The surface that the minibinder covered on its target, a tetratricopeptide repeat protein from Actinomycetes, was built mainly from helices, with loops at its margins. It offered aromatic and aliphatic side chains for packing, polar groups for hydrogen bonding and a cluster of acidic residues. The 63-residue binder met it chiefly with one helix, supported by neighbouring strands. All structures and binding outcomes described here were computed, and none was measured.

Target sequence: MAERRTDPARFHSARAETTGNTLMTTPSTDPDPTMEAIGRAVAEGHAGDTAAARRELLALWSAIGPTGDPLHRCSLAHYLADLYEDPAQALAWDIRALDAADALTDHRVQEHHATLQIAAFYPSLHLNLADDYRRLGSFTAATHHLTAARTHAPTLPNDAYGTMLRTALDQIAEAIAHQDTTKRPTSPGPTT

Starting binder sequence: RRLNRENVRTLEFEVRGATAIITADEDGDDYEVTITDEDDDPEARFILRFFLASALRNFLGRR

Co-folded model of the target and the binder:
Amino acid sequence: MAERRTDPARFHSARAETTGNTLMTTPSTDPDPTMEAIGRAVAEGHAGDTAAARRELLALWSAIGPTGDPLHRCSLAHYLADLYEDPAQALAWDIRALDAADALTDHRVQEHHATLQIAAFYPSLHLNLADDYRRLGSFTAATHHLTAARTHAPTLPNDAYGTMLRTALDQIAEAIAHQDTTKRPTSPGPTT
Amino acid sequence: RRLNRENVRTLEFEVRGATAIITADEDGDDYEVTITDEDDDPEARFILRFFLASALRNFLGRR
Repeated sequence: MAERRTDPARFHSARAETTGNTLMTTPSTDPDPTMEAIGRAVAEGHAGDTAAARRELLALWSAIGPTGDPLHRCSLAHYLADLYEDPAQALAWDIRALDAADALTDHRVQEHHATLQIAAFYPSLHLNLADDYRRLGSFTAATHHLTAARTHAPTLPNDAYGTMLRTALDQIAEAIAHQDTTKRPTSPGPTT
Repeated sequence: RRLNRENVRTLEFEVRGATAIITADEDGDDYEVTITDEDDDPEARFILRFFLASALRNFLGRR
């Protein structure tokens, strides 16, 4: 039913609208209330209420604790990093996201989450860290993570997402080479 | 407030039948996200949202 992907859902500044399929009451053979709560908070952030999304995601992070499911921790940390303009705050959350992804890999939890593509998470996890370190002027650390992101880049899909992320890698590499700590320009994308 | 449709950039991607569409103005200050998941697959939705966070950051240029 992918024919609905061009549906003209309407939003406003810093707002986003979540799917036509909400997780809160959706039947599933393997329900995950924590992932549903994460999805609701993410949708609220997309609708423009960044402060509420951050507050709810922080509460979820605290509630599941350091022994919580690494899948949940990775999702929470990865999205929380995006909710901070301050690169030091973003860095702290991006470190936690990478740590949680490594925990997924190390504990063989991929069998439990057999359809997950954890390898495909690593390009963006490392790219985000490279960008955070770059913004902080930590160019040696930024370069290490850029290299790691490039090592994982073959796992990226051959679609618009993969193209966008490969472009971002090149932009960050150039910014690092010039020791540029400023906000990056927007990546070009399809205009149709 | 309305997104100006004349100068929009669009990123669309799919994970196992779940689709995300980001439509943004040139500066990324105004944007819309549409997520469709007709198969109601929680793991596909998780992966899609994971990619969506990275796409918003790098496509919109908010850092």

Along the starting binder's helix, Phe46, Phe50 and Phe51 gathered around target Phe121, Ser54 hydrogen-bonded to target His78 and Ser124, and Arg57 formed salt bridges with target Asp94, Asp131 and Asp132. A script chose the mutations, all in the binder. Each mutant was made from, and compared with, the best design so far, called the incumbent.

The first mutant, Thr34→Trp, altered a strand residue that grazed target Ala9 and Phe11. Predicted affinity fell, and the starting design was kept. The mutant could not be placed reliably on the target, so a poor fit of the bulky indole remained only a possibility.

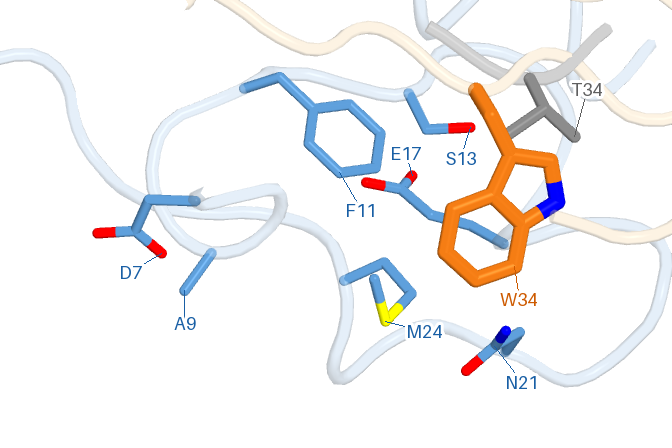
Thr34→Trp near target Ala9 and Phe11, with the old side chain in gray, the new one in orange and target residues in blue. Dashes in these pictures mark polar contacts in a single prediction; some don't hold up in repeat predictions, and the text doesn't count them.

Val8→Phe + Leu11→Phe + Ile35→Met + Phe50→Met changed four hydrophobic residues. Val8, in a loop, had no stable partner; on the strands, Leu11 rested on target Ala160 and Ile35 brushed target Glu17; and helical Phe50 nestled among target Cys74, His78, Phe121 and Leu125. Predicted binding was greatly reduced, and no dependable complex emerged. Losing the well-surrounded ring at position 50 was a plausible cause, although its effect could not be separated from the others.

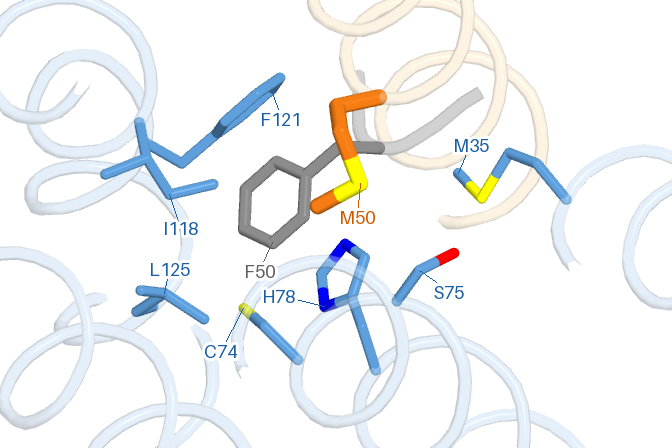
Phe50→Met among target Cys74, His78, Phe121 and Leu125.

Asp29→Ile replaced a loop residue that made no lasting contact with the target. Predicted affinity fell sharply, and the binding geometry became uncertain. Interface contacts did not explain this. Aspartate often stabilizes turns that accommodate isoleucine poorly, so the binder's own fold may have suffered.

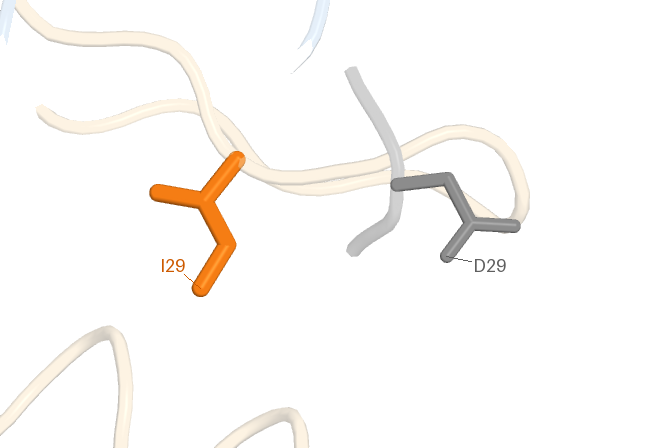
Asp29→Ile, with the mutant laid onto the earlier design's pose and no target residue close enough to draw.

In Glu32→Phe, the original strand residue lay just within reach of target Phe11. The mutation was expected to reduce affinity. The binder shifted, and the new ring found no steady partner, suggesting that a nearby aromatic residue was not enough to create useful packing.

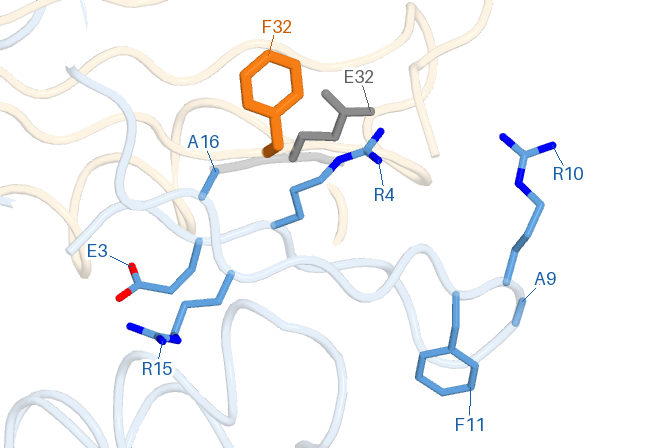
Glu32→Phe near target Ala9, Arg10 and Phe11.

Glu26→Arg reversed the charge of a loop residue that did not engage the target. Predicted binding was essentially unchanged, and the starting design remained the incumbent. In an altered pose the arginine skimmed target Ser187 and Pro188, apparently too lightly to matter.

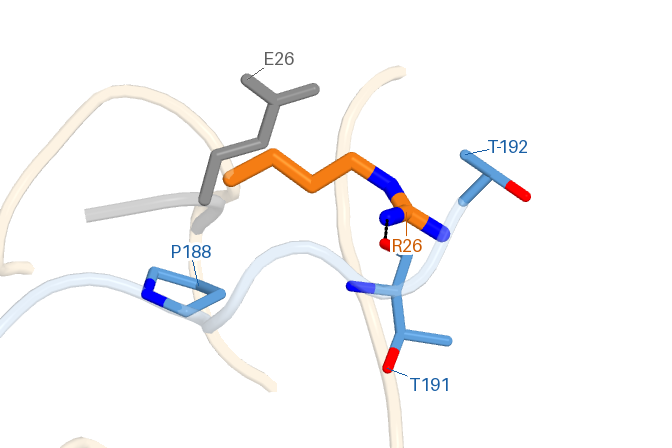
Glu26→Arg near target Pro188, Thr191 and Thr192.

Next came Val33→Ile + Phe46→Leu + Phe51→Met + Ser54→Thr. Strand residue Val33 had lightly touched target Phe11 and His46. On the helix, Phe46 had lain against target Met35, Leu71, Ser75 and Phe121, and Phe51 against target Ala120, Phe121 and Tyr161, while Ser54 had hydrogen-bonded to target His78 and Ser124. Predicted affinity rose, and this mutant became the incumbent.

With the binder repositioned, Ile33 had no steady contact, Leu46 retained target Met35 and Leu71, and Met51 retained target Tyr161. Thr54 still hydrogen-bonded to target His78 and packed against Ser124, Tyr161 and Leu165 of the target. Its extra methyl group may have added packing while preserving the hydroxyl, but no single mutation could be credited.

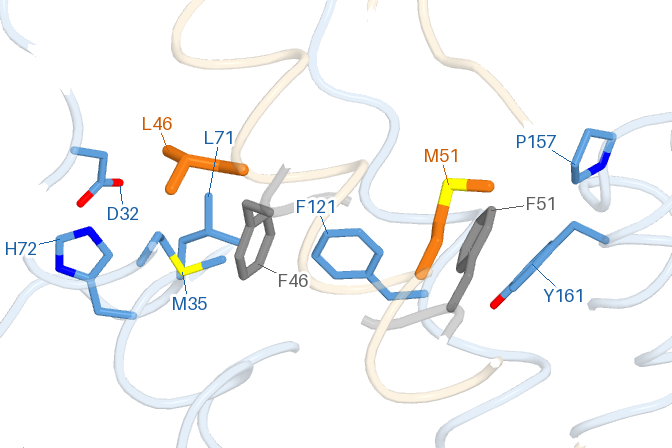
Phe46→Leu and Phe51→Met with target Met35, Leu71, Phe121 and Tyr161.

Arg16→Tyr + Asp40→Glu + Arg49→Ser + Phe50→Leu involved loops and helix. Arg16 had grazed target Thr115, Asp40 had been free of stable contacts, Arg49 had made a backbone hydrogen bond with target Tyr79, and Phe50 had occupied its pocket at target Cys74, His78, Phe121 and Leu125. Predicted binding was reduced. In the shifted complex, Tyr16 met target Asp7, Glu40 stayed free, and Ser49 scarcely reached target Val42 and Ser75. Leu50 kept only target His78 and Phe121, so an underfilled pocket may have contributed.

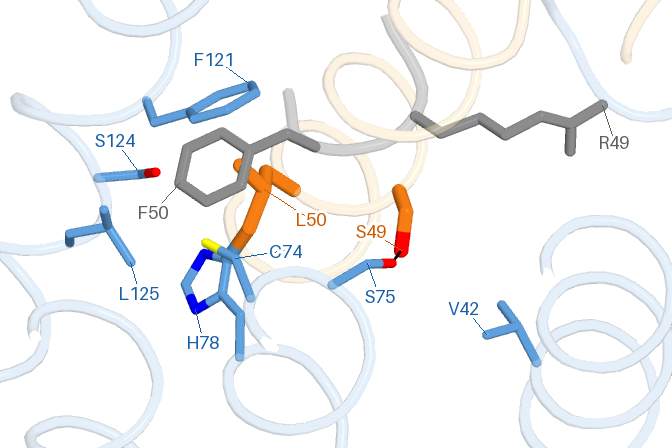
Phe50→Leu and Arg49→Ser with target Val42, Cys74, His78, Phe121 and Leu125.

Thr54→Val exchanged a hydroxyl for a methyl group in the residue that hydrogen-bonded to target His78 and leaned on target Ser124, Tyr161 and Leu165. A large fall in predicted affinity followed, with no trustworthy pose. Because valine and threonine are nearly the same shape, the likeliest reason was the loss of hydrogen bonding at a closely packed site.

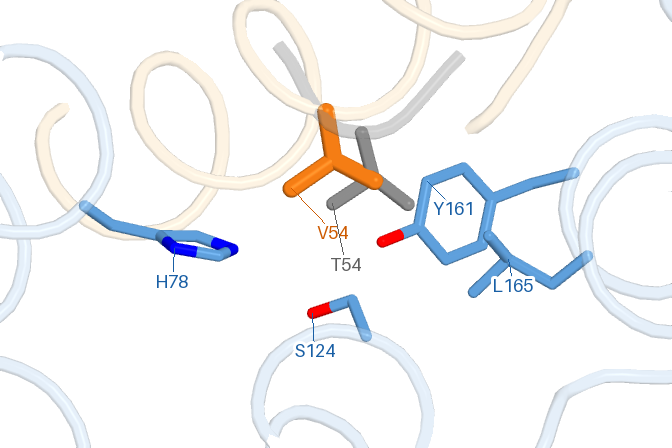
Thr54→Val among target His78, Ser124, Tyr161 and Leu165.

One helical turn further on, Asn58→Trp replaced a residue that touched target Ala168 and hydrogen-bonded to target Arg184. This mutation was expected to enhance affinity and was carried forward. The indole spread across target Leu127, Asp131, Met164, Ala168 and Ile172, and the residue hydrogen-bonded to target Asn128. As the pose adjusted, binder Leu46 reached target His72 and binder Phe59 reached target Met164. Tryptophan probably suited this broad, largely nonpolar patch because it combines a wide ring with a hydrogen-bond donor.

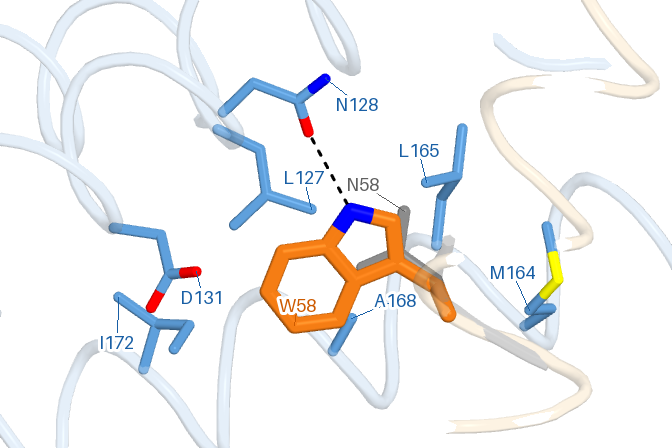
Asn58→Trp with target Leu127, Asn128, Met164, Ala168 and Ile172.

In Phe13→Leu + Glu38→Asp + Leu52→Glu + Ala55→Gln, strand residue Phe13 had packed against target Tyr161 and helical Ala55 against target Met164, whereas Glu38 and Leu52 had only brushed target Thr22 and His46, respectively. Predicted binding was much reduced, and the complex could not be modelled with confidence. Lost aromatic packing, crowding at position 55 or the new charge at position 52 could each have played a part.

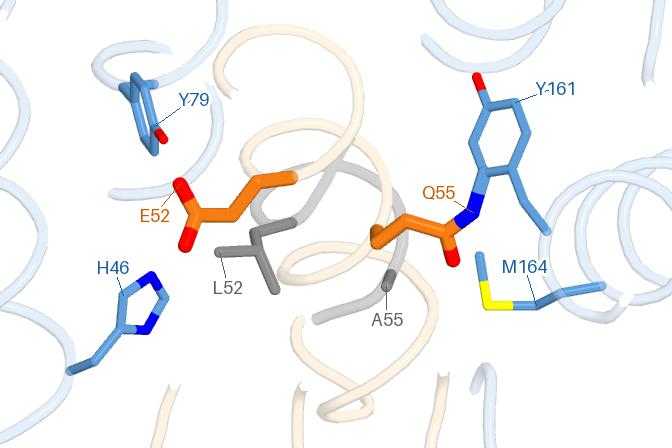
Ala55→Gln and Leu52→Glu with target His46, Tyr79, Tyr161 and Met164.

Asp37→Asn neutralized a strand residue with no regular partner on the target. Predicted affinity held about level, and the incumbent stayed. Although the binder moved, the asparagine was equally unengaged, so this charge seemed unimportant to recognition.

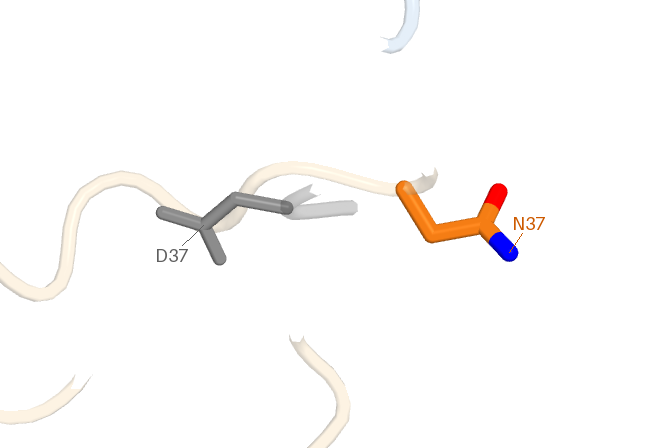
Asp37→Asn, with the old binder laid onto the new pose and no target residue close enough to draw.

Arg45→Leu altered a helix residue that had no persistent target contact in the incumbent. It left predicted binding much as before and was not retained. The pose changed without giving the leucine a partner, so its hydrophobic surface presumably went unused.

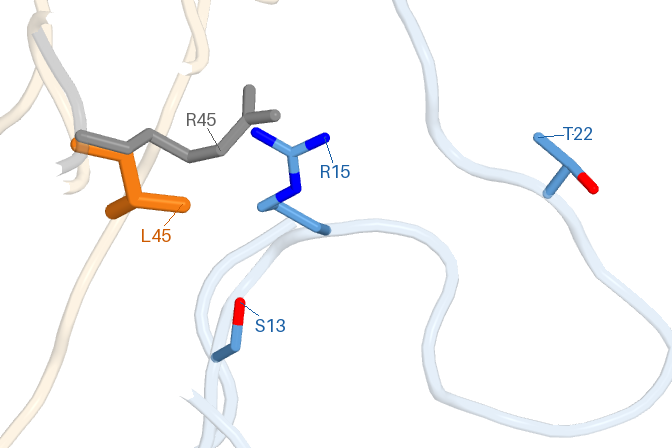
Arg45→Leu near target Ser13, Arg15 and Thr22.

Arg16→Leu + Thr36→His + Leu46→Trp + Trp58→Val combined two unengaged positions with two at the interface. Leu46 had contacted target Met35, Ile38, Leu71, His72 and Ser75, and Trp58 had covered the patch around target Leu127, Asn128 and Ala168. Predicted affinity fell steeply.

Leu16 and His36 remained unengaged, Trp46 touched only target Met35 and Leu71, and Val58 only target Met164. The displaced binder gained packing between its Tyr31 and target His46 and a salt bridge between its Arg57 and target Asp82, but its Glu43 and Phe59 parted from target Leu71 and Met164. Uncovering the patch at position 58 was probably costly, and excess bulk at position 46 may have added to the loss.

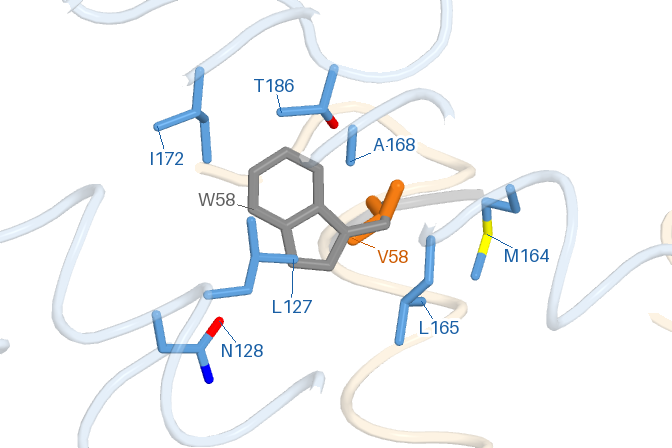
Trp58→Val with target Leu127, Asn128, Met164, Ala168 and Ile172.

Arg49→Leu changed a helix residue lying against target Gly39 and Val42. Predicted binding was improved, making this mutant the incumbent. Leu49 packed with target Phe11 and Val42, nonpolar neighbours that plausibly favored leucine over a charged side chain. The binder also resettled: its Pro42 met target Asp32, its Arg45 met target Met35, and its Leu46 traded packing against target Ser75 for a backbone hydrogen bond.

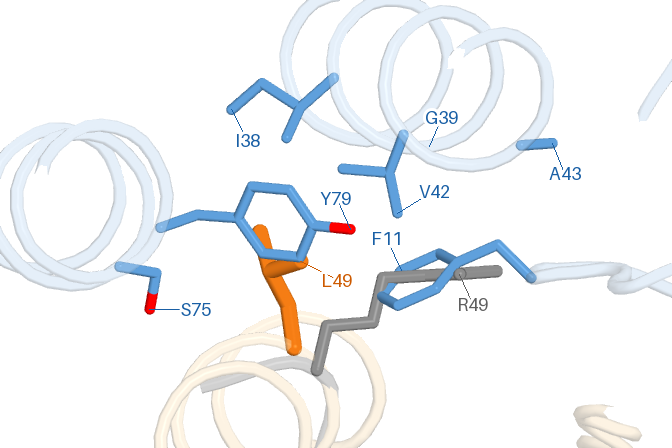
Arg49→Leu with target Phe11, Gly39 and Val42.

Glu38→Ile replaced a loop residue that by then had no consistent target contact. Predicted affinity hardly moved, and the incumbent was kept. Ile38 grazed target Thr18, Asn21 and Thr22. In the shifted pose, binder Tyr31 and Trp58 gained packing with target Ser13 and Leu165, and binder Ile35 formed a main-chain hydrogen bond with target Glu17. Binder Ile33 and Ile35, however, lost target His46 and Phe11, so gains and losses may have cancelled.

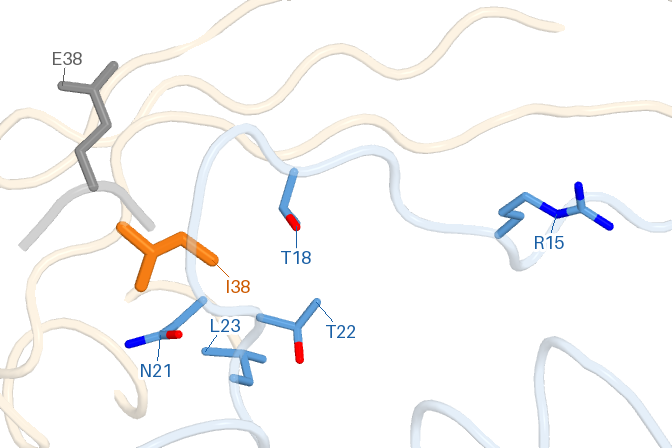
Glu38→Ile near target Thr18, Asn21 and Thr22.

Glu32→Lys reversed a strand charge that lacked a steady partner. Predicted binding was effectively unchanged, and the mutation was dropped. The lysine likewise found no partner, and a shift that brought binder Arg63 against target Ala90 seemed to add little.

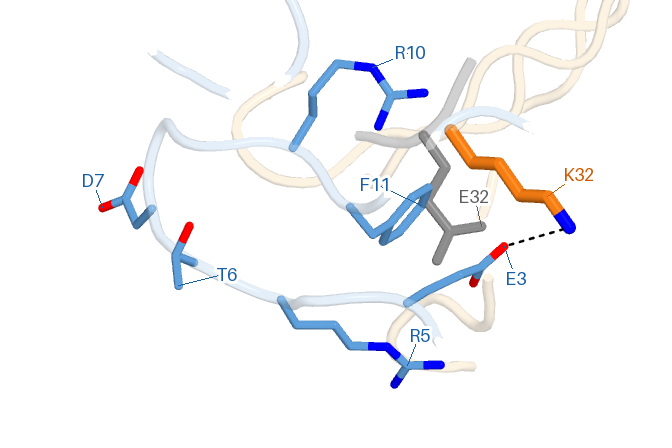
Glu32→Lys near target Glu3, Asp7, Arg10 and Phe11.

Arg5→Glu made the opposite reversal at a binder loop position without stable target contacts. Neither a clear rise nor a clear fall in affinity was predicted, so the incumbent stood. The glutamate stayed free, while binder Glu43 gained packing and a hydrogen bond with target His113, apparently of little consequence.

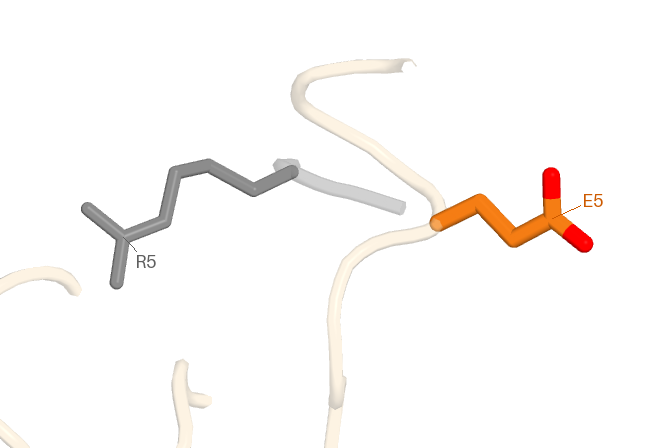
Arg5→Glu, with the old binder laid onto the new pose and no target residue close enough to draw.

In Leu3→Tyr + Asn4→Glu + Leu49→Lys + Phe59→Leu, the two loop residues had not engaged the target, whereas Leu49 had rested on target Phe11 and Val42, and Phe59 on target Met164. The combination was expected to reduce affinity greatly, and it yielded no reliable pose. Lysine probably suited the nonpolar site poorly, but arginine had been accommodated there earlier, so the other mutations may well have contributed.

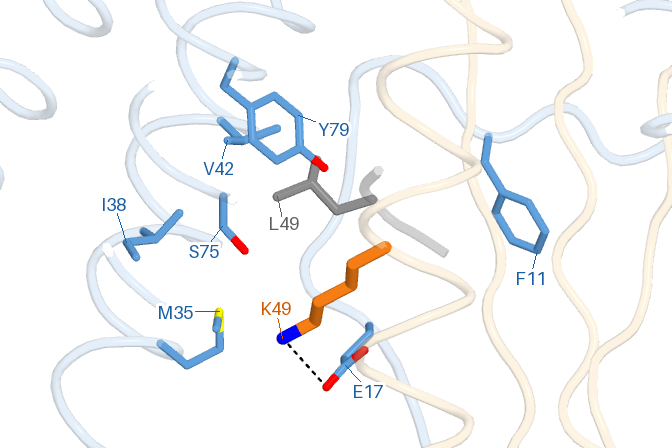
Leu49→Lys with target Phe11, Ile38, Val42 and Tyr79.

The best design overall carried Val33→Ile + Phe46→Leu + Arg49→Leu + Phe51→Met + Ser54→Thr + Asn58→Trp. Its predicted binding was greatly improved over the start, and its interface was modelled with confidence.

Final binder sequence: RRLNRENVRTLEFEVRGATAIITADEDGDDYEITITDEDDDPEARLILLFMLATALRWFLGRR

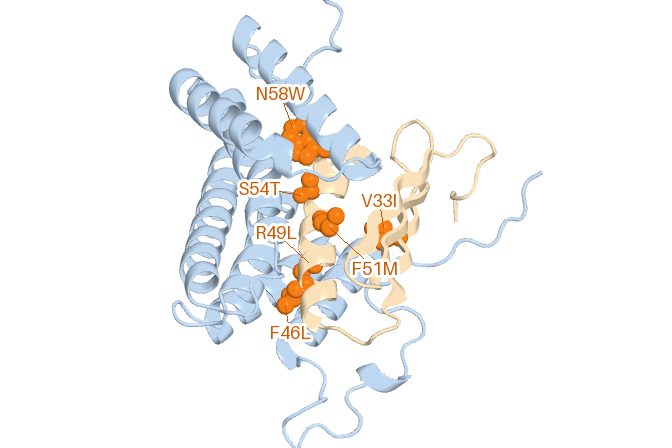
The whole final complex, with the target in pale blue, the binder in pale orange and side chains that differ from the start as orange spheres.

Taken together, the predictions favored a binder helix with a mostly hydrophobic face and a few well-placed polar groups. Single mutations gave the clearest preferences: a hydroxyl at position 54, where threonine finally hydrogen-bonded to target His78, Ser124 and Tyr161; tryptophan at 58, covering the patch around target Ala168 and bonding to target Asn128; and leucine at 49, against target Phe11 and Val42. Combined mutants suggested, less firmly, phenylalanine at 50 for the pocket at target Cys74 and Leu125, moderately sized hydrophobic residues at 46 and 51, and a small residue at 55. Binder Phe13 and Phe59 supplied packing on target Tyr161 and Met164, and binder Arg57 paired with the acidic cluster of target Asp94, Asp131 and Asp132, although it was never varied.

The predictions argued against removing the hydroxyl at binder position 54, shrinking the aromatic residues at 50 and 58, or placing a positive charge at 49. Peripheral charge changes brought no predicted gain, while bulky aromatics at strand positions 32 and 34 and isoleucine at loop position 29 were disfavored. Added hydrophobic surface improved predicted binding only where the target offered a matching surface to receive it.